Scientist: The target is a secretion system C-terminal sorting domain-containing protein from the Bacteroidota/Chlorobiota group: MISSKHRNNQPEIPEKFSLKQNYPNPFNPITLIQFDIPKSGMVKLYIFDVTGRMIDVLVNEELSVGTYEYSFNAGELPSGVYFYKLESDGQKITKKMVLNK

The starting nanobody, numbered sequentially like the target, is: QVQLQESGGGLVQAGGSLRLSCAASGGTSRIVVMAWFRQAPGKAREFAAGIDWRDGSTDYEDSVKGRFTISRDNAKNTMYLQMNSLKPEDTAVYYCAAAIYFNRDTRYREDNYQYWGKGTQVTVSS

The two are predicted to dock like this:
């Protein structure tokens, strides 16, 4: 008996909650943010400036398990250091990115 | 909000060609992937073709591979679907879809796409 391999359009489950360093970094003005969601639920992704002021909310949505890509365009923001923060399932990770126009 | 508008649908004889367009507006720099889905009468809406908006890599459903070509013009924020060697089974409403956050393991699922056009009818007569 020869088993048939059909494409299985199902997410791979990441081992852990993670937030990757944006690429490119420094960036101008577009960068890719990649993150892993190991448990379905509400996901929030924020941008903050160096003073801790929230600049933008990029993701605020119920997401299933998986690895996600988000393209951030900082077009109107001035050059400088920004932070992006991922929150889900009571966990938080913050990383720094550098906009160099 | 991303807004999508399809055009280029119509009636064509089997063996013919059509070119669909999808114009994107509103926050288009955040688009990661764009895709064409199609819904034949009485069937579920299904993935036909997709294009990575950053690196231009493409993916096709098996039944259209070699006959359909997806492409993009980033200056116009427009995606195209060149459909050649059309068959009656290609008759469907074709929908443009865009993802601003995208799981590559589930690229063919509708719920991976956050913005949709209203669709354009393609009818292929024998």
């Amino acid at each position: 008996m020869i088993s048939s391999k059909h494409r299985n359009n199902q997410p791979e489950i990441p081992e852990k909650f993670s937030l990757k360093q944006n690429y490119p970094n420094p960036f101008n003005p577009i960068t890719l943010i990649q993150f892993d969601i190991p448990k379905s639920g509400m996901v929030k992704l924020y941008i903050f400036d160096v003073t801790g002021r929230m600049i933008d909310v990029l993701v605020n949505e119920e997401l299933s398990v998986g690895t996600y890509e988000y393209s951030f365009n900082a077009g109107e923001l001035p050059s400088g250091v920004y932070f992006y923060k991922l929150e889900s399932d009571g966990q938080k990770i913050t990383k720094k990115m550098v906009l160099n126009k | 909000q991303v807004q999508l508008q399809e055009s280029g649908g119509g009636l064509v004889q089997a063996g013919g060609s059509l070119r669909l367009s999808c114009a994107a507006s509103g926050g288009t720099s955040r688009i990661v992937v764009m895709a064409w889905f199609r819904q034949a009468p009485g069937k579920a809406r299904e993935f036909a073709a997709g294009i990575d908006w950053r690196d231009g890599s493409t993916d096709y459903e098996d039944s259209v591979k070699g006959r359909f070509t997806i492409s993009r013009d980033n200056a116009k924020n427009t995606m195209y679907l060149q459909m050649n060697s059309l068959k009656p089974e290609d008759t469907a409403v074709y929908y443009c879809a865009a993802a601003i956050y995208f799981n590559r393991d589930t690229r063919y699922r509708e719920d991976n796409y956050q913005y949709w056009g209203k669709g354009t009818q393609v009818t292929v007569s024998s």

Colleague: All structures and binding changes here are computed predictions, not experimental observations.

Scientist: The first trial changes the binder's valine 33 to alanine. Is it a worse binder than the starting design, our reference?

Colleague: Yes, it is predicted to bind worse. Val33, in CDR1, has no lasting contact with the target, yet with alanine the binder has no reliable placement. Valine may support the binding loops from within.

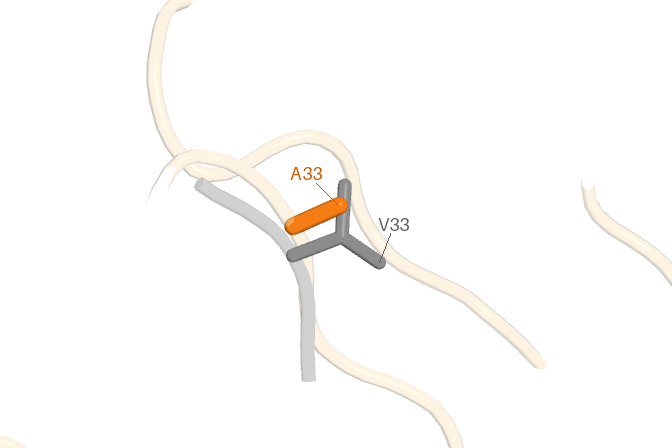
Valine 33 to alanine, with the old side chain gray and the new one orange; target residues, blue in close-ups, are too distant to appear here. Only one of the repeated predictions is pictured each time, with dashes for its possible hydrogen bonds; the discussion ignores those that don't recur across predictions.

Scientist: Rank arginine 30 to serine plus tyrosine 101 to phenylalanine against the reference.

Colleague: The variant is predicted to be far stronger and becomes the reference. In CDR1, Arg30 hydrogen-bonds to target Tyr70, whereas Ser30 makes a backbone hydrogen bond to target Ser71. In CDR3, Tyr101 lies against target Glu61, Leu63 and Tyr70, while Phe101 nestles among Phe35, Val59, Leu63, Tyr68 and Tyr70. Dropping the hydroxyl plausibly suits that hydrophobic patch, though neither substitution is tested alone.

The binder also shifts. Its Ile100 and Arg104 gain backbone hydrogen bonds with target Ser71 and Thr67, and its Asn103 bonds to Tyr68, while its Ser29 leaves target Asn73.

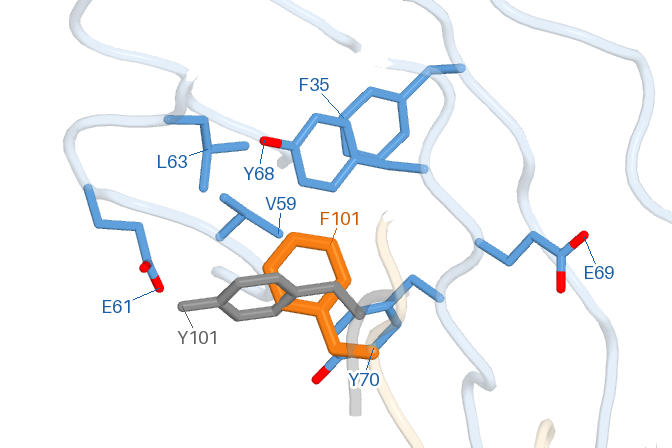
Tyrosine 101 to phenylalanine, with target Phe35, Val59, Glu61, Leu63, Tyr68 and Tyr70.

Scientist: How do asparagine 103 to tyrosine and aspartate 105 to valine together alter the interaction?

Colleague: It is predicted to be greatly diminished. In the reference's CDR3, Asn103 hydrogen-bonds to target Tyr68 and the Val65 backbone, and Asp105 to the Thr67 backbone. The variant has no dependable pose. Losing those polar groups may matter, but I cannot divide the blame.

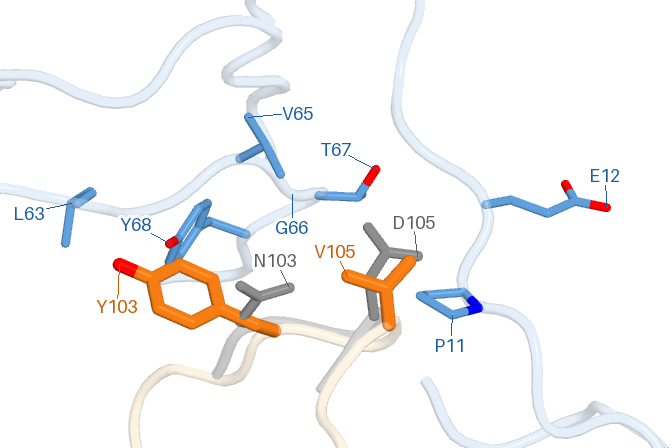
Asparagine 103 to tyrosine and aspartate 105 to valine, overlaid on the earlier pose, with target Pro11, Val65, Gly66, Thr67 and Tyr68.

Scientist: Is the binder worse after valine 33 to phenylalanine?

Colleague: Yes, far worse in the prediction. Neither side chain holds a target contact, but the binder moves: its Asp105 reaches target Pro11 and Glu12, and its Asn103 loses the bond to Val65. Since alanine also fares poorly, the binder may need valine's size here.

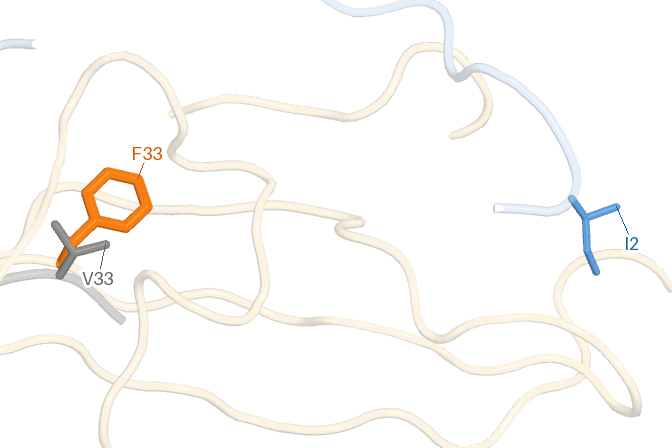
Valine 33 to phenylalanine, with target Ile2.

Scientist: Which binds more strongly, the reference or aspartate 55 to tyrosine with asparagine 103 to aspartate?

Colleague: The reference, by a large predicted margin. Asp55, in CDR2, has no persistent target contact, and the variant finds no reliable pose. Aspartate at 103 keeps asparagine's shape but cannot donate a side-chain hydrogen bond to a target backbone carbonyl. That is a possible cause, although Tyr55 could contribute.

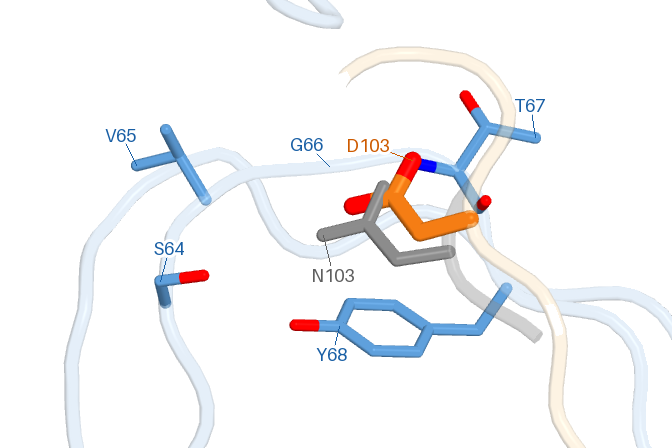
Asparagine 103 to aspartate, overlaid on the earlier pose, with target Val65, Gly66, Thr67 and Tyr68.

Scientist: What do valine 33 to isoleucine and phenylalanine 102 to tyrosine do to the interaction?

Colleague: They are predicted to weaken it greatly. Ile33, like valine, has no stable target contact. In CDR3, Tyr102 keeps phenylalanine's backbone bond with target Glu69 and adds packing and another hydrogen bond there, while the shifted binder's Arg104 reaches target Gln34. These gains do not explain the loss. Position 33's sensitivity might, but the pair leaves that open.

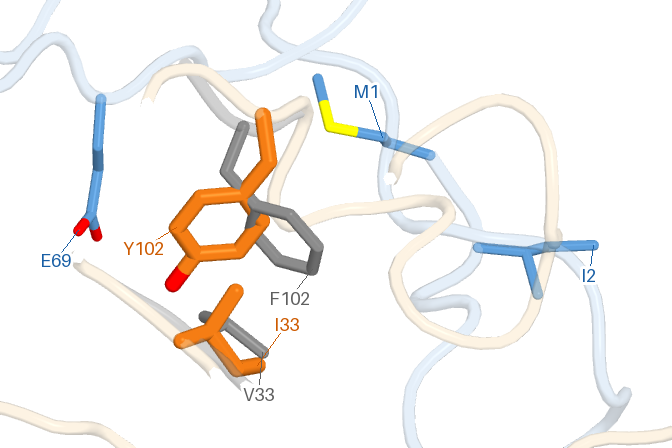
Phenylalanine 102 to tyrosine and valine 33 to isoleucine, with target Met1, Ile2 and Glu69.

Scientist: Does threonine 58 to tryptophan make a worse binder?

Colleague: No, predicted binding is about the same, so the reference stays. Thr58, in CDR2, has no regular partner, and tryptophan only grazes target Arg7. As the pose shifts, binder Asp59 forms a salt bridge and Tyr108 a hydrogen bond with that arginine, apparently to little benefit.

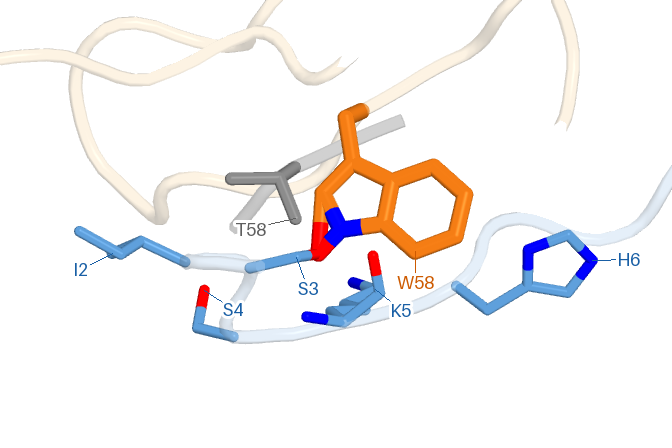
Threonine 58 to tryptophan, with target Ile2, Ser3, Ser4, Lys5 and His6.

Scientist: How does arginine 104 to serine rank against the reference?

Colleague: The reference is predicted to bind far more strongly. Arg104, in CDR3, pairs its backbone with target Thr67 and forms a salt bridge with Glu69, despite the like-charged Lys20 nearby. With serine, no convincing pose emerges. It probably lacks the reach and charge to hold Glu69.

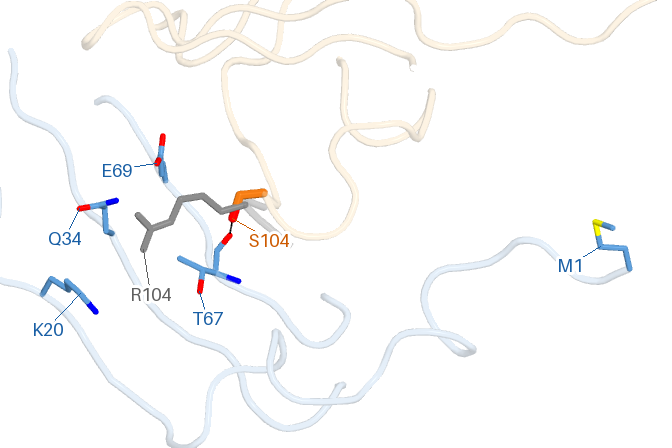
Arginine 104 to serine, with target Lys20, Gln34, Thr67 and Glu69.

Scientist: And how does arginine 109 to serine alter the interaction?

Colleague: It leaves the predicted strength essentially unaltered, and the reference stands. The pose moves, but neither residue at this CDR3 position keeps a target contact. The same exchange that is costly at 104 seems harmless where the arginine has no target partner.

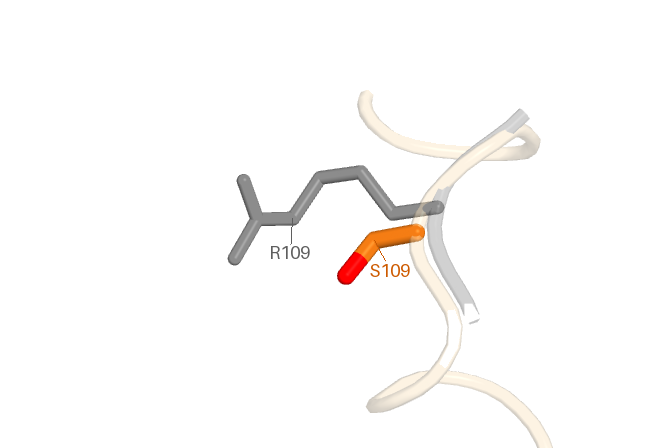
Arginine 109 to serine, with no target residue near enough to show.

Scientist: Is the binder worse with asparagine 103 to tryptophan and arginine 107 to phenylalanine?

Colleague: Yes, it is expected to bind far worse. Arg107, in CDR3, makes no lasting target contact, while Asn103 bonds to target Val65 and Tyr68. The variant cannot be placed with confidence. Tryptophan may be too bulky for asparagine's niche, though Phe107 could also disturb the loop.

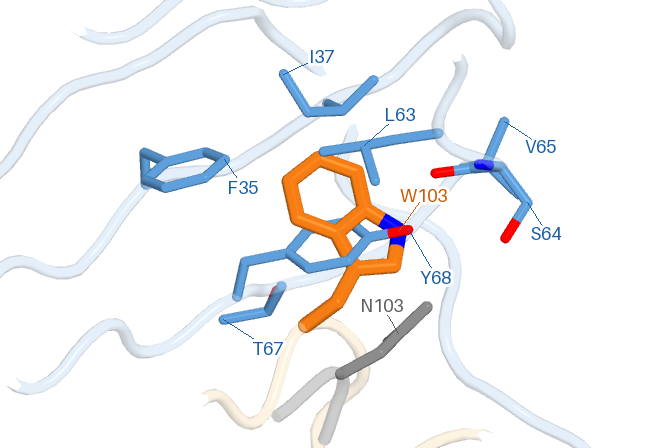
Asparagine 103 to tryptophan, overlaid on the earlier pose, with target Leu63, Ser64, Val65, Thr67 and Tyr68.

Scientist: Rank aspartate 105 to leucine against the reference.

Colleague: The variant is far stronger in the prediction and becomes the reference. Asp105 rests on target Gly66 and hydrogen-bonds to the Thr67 backbone. Leu105 gives up that bond but packs against target Pro11, Ile13, Val65 and Gly66, a largely nonpolar surface that likely prefers hydrocarbon to charge. The binder resettles, and its Asn103 now touches Gly66 and bonds to the Thr67 backbone.

So aspartate is dispensable here. The earlier loss with Val105 may reflect its partner Tyr103, or valine's shorter, branched shape.

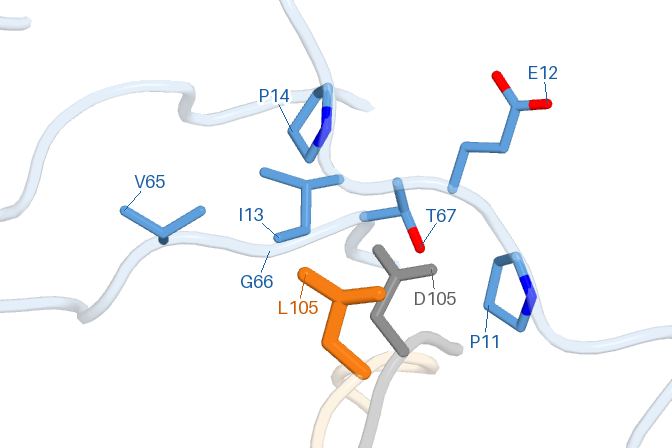
Aspartate 105 to leucine, with target Pro11, Ile13, Val65, Gly66 and Thr67.

Scientist: What does arginine 54 to phenylalanine do to the interaction?

Colleague: It diminishes the predicted interaction. Arg54, in CDR2, just brushes target Leu32, whereas phenylalanine packs against it, and binder Val32 moves from target Glu69 to Ser71. That looks chemically reasonable, so the contacts offer no clear reason for the decline.

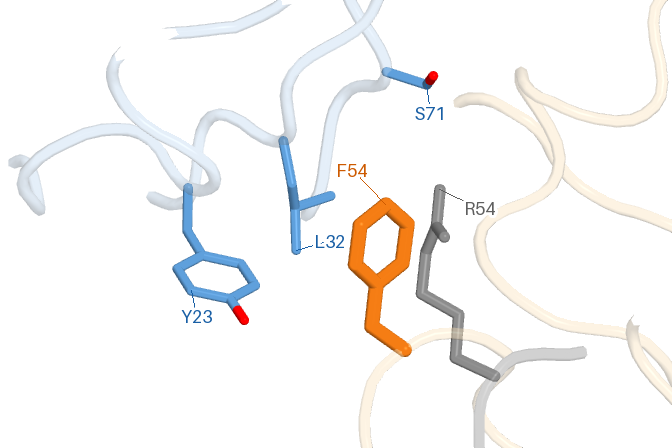
Arginine 54 to phenylalanine, with target Tyr23, Leu32 and Ser71.

Scientist: Is it a worse binder after arginine 54 to isoleucine and phenylalanine 102 to histidine?

Colleague: Yes, predicted binding is far worse. Ile54 loses arginine's light touch on target Leu32. His102 keeps the backbone bond with target Glu69 and adds packing there. Neither change obviously accounts for so large a drop, and their effects cannot be separated.

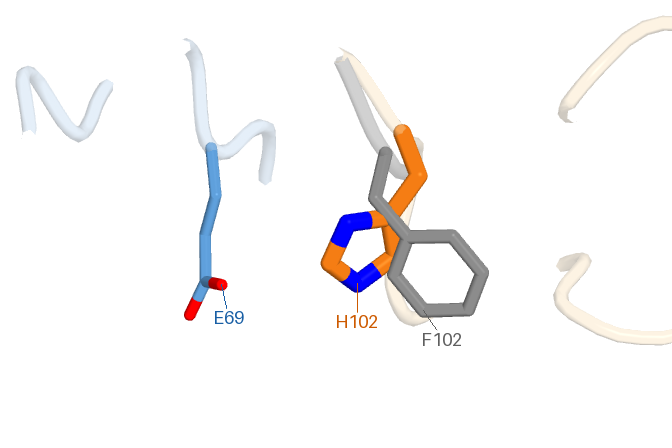
Phenylalanine 102 to histidine, with target Glu69.

Scientist: Which is stronger, the reference or serine 29 to tryptophan with asparagine 103 to aspartate?

Colleague: The reference is predicted to be much stronger. In CDR1, Ser29 only skims target Ile30 and Ser71, while Trp29 packs on Ile30 and Asn73 and makes a backbone bond to Ser71. However, binder Ser30 and Ile100 lose their bonds to Ser71. Asp103 retains the bond to target Thr67 but loses those to Val65 and Tyr68. Either substitution could be responsible, and extra packing by binder Arg104 and Leu105 evidently does not compensate.

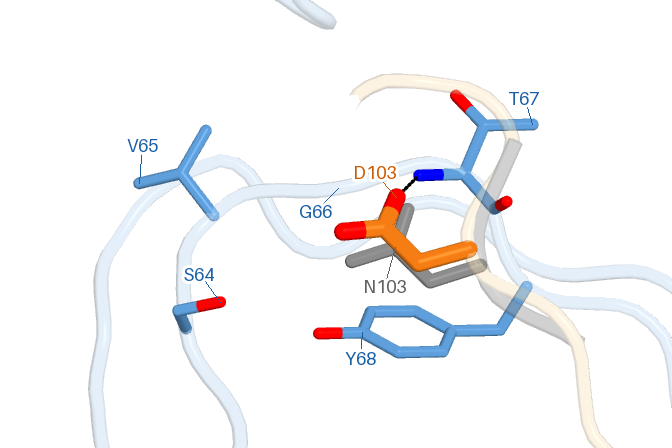
Asparagine 103 to aspartate, with target Val65, Gly66, Thr67 and Tyr68.

Scientist: How does aspartate 59 to glutamate alter the interaction?

Colleague: The prediction is about unchanged, so the reference remains. This CDR2 substitution keeps the charge and slightly lengthens the side chain, and neither residue engages the target consistently.

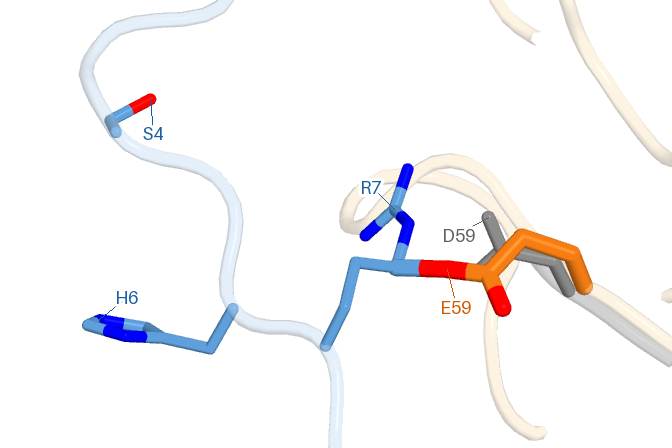
Aspartate 59 to glutamate, with target Ser4, His6 and Arg7.

Scientist: Do serine 29 to phenylalanine and arginine 104 to glutamine make a worse binder?

Colleague: Yes, it is predicted to bind worse. Phe29 packs on target Ile30, which serine only skims. Gln104 keeps the backbone pairing with target Thr67 and packs against it, but trades the Glu69 salt bridge for a hydrogen bond. A need for positive charge would fit both this and the Ser104 result, although Phe29 may play a part.

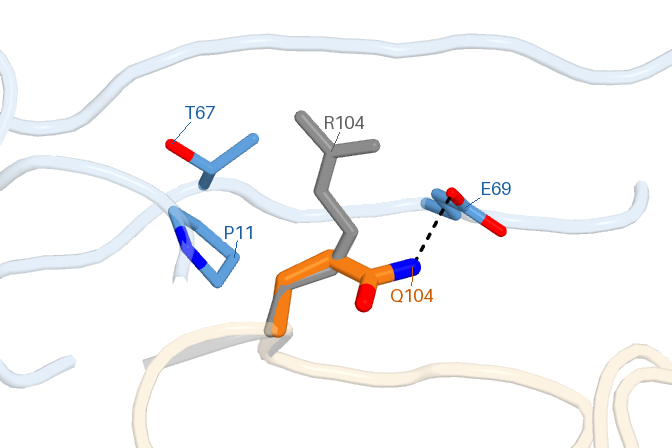
Arginine 104 to glutamine, with target Pro11, Thr67 and Glu69.

Scientist: Rank phenylalanine 101 to glutamate against the reference.

Colleague: The reference is far stronger, as modelled. Of the target patch that Phe101 covers, Glu101 keeps only Tyr70, through packing and a hydrogen bond, and it brings negative charge near target Glu61. Binder Ile100 also loses its backbone bond with target Ser71, though binder Ser29 gains one. Lost hydrophobic burial and charge repulsion are the likely causes.

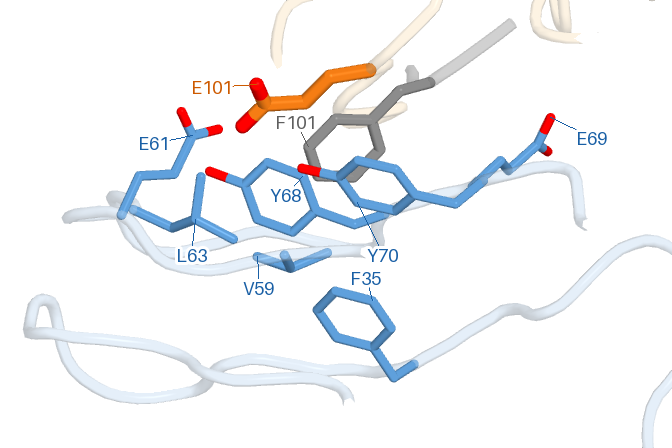
Phenylalanine 101 to glutamate, with target Phe35, Val59, Glu61, Leu63, Tyr68 and Tyr70.

Scientist: Which design is best overall?

Colleague: The one carrying arginine 30 to serine, tyrosine 101 to phenylalanine and aspartate 105 to leucine. It has a confidently modelled interface and is predicted to bind far better than the start: QVQLQESGGGLVQAGGSLRLSCAASGGTSSIVVMAWFRQAPGKAREFAAGIDWRDGSTDYEDSVKGRFTISRDNAKNTMYLQMNSLKPEDTAVYYCAAAIFFNRLTRYREDNYQYWGKGTQVTVSS

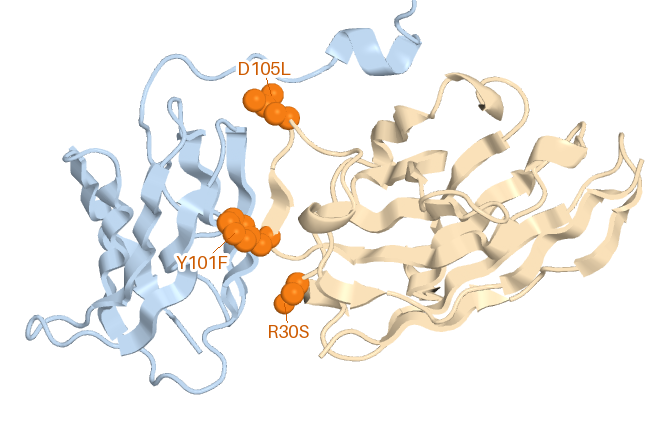
The whole final complex, with the target pale blue, the binder pale orange and side chains that differ from the start as orange spheres.

Scientist: What does this target want from a binder?

Colleague: The predictions favor a CDR3 lying along the target's strand, with the backbones of binder Ile100, Phe102 and Arg104 bonded to target Ser71, Glu69 and Thr67, and CDR1's Ser30 also bonding to Ser71.

They favor nonpolar side chains at two binder positions: phenylalanine at 101 for the patch around target Phe35, Leu63 and Tyr70, and leucine at 105 against target Pro11, Ile13 and Val65. Between them, position 104 appears to need a long, positive side chain for target Glu69. Position 103 seems best left as a compact hydrogen-bond donor like asparagine, though it is never changed alone.

They disfavor negative charge at binder position 101, resizing Val33 and making Arg54 hydrophobic, and give no support for replacing Phe102 or enlarging Ser29. Binder positions 58, 59 and 109 tolerate the substitutions tried but gain nothing. Added contacts alone do not reliably improve predicted binding.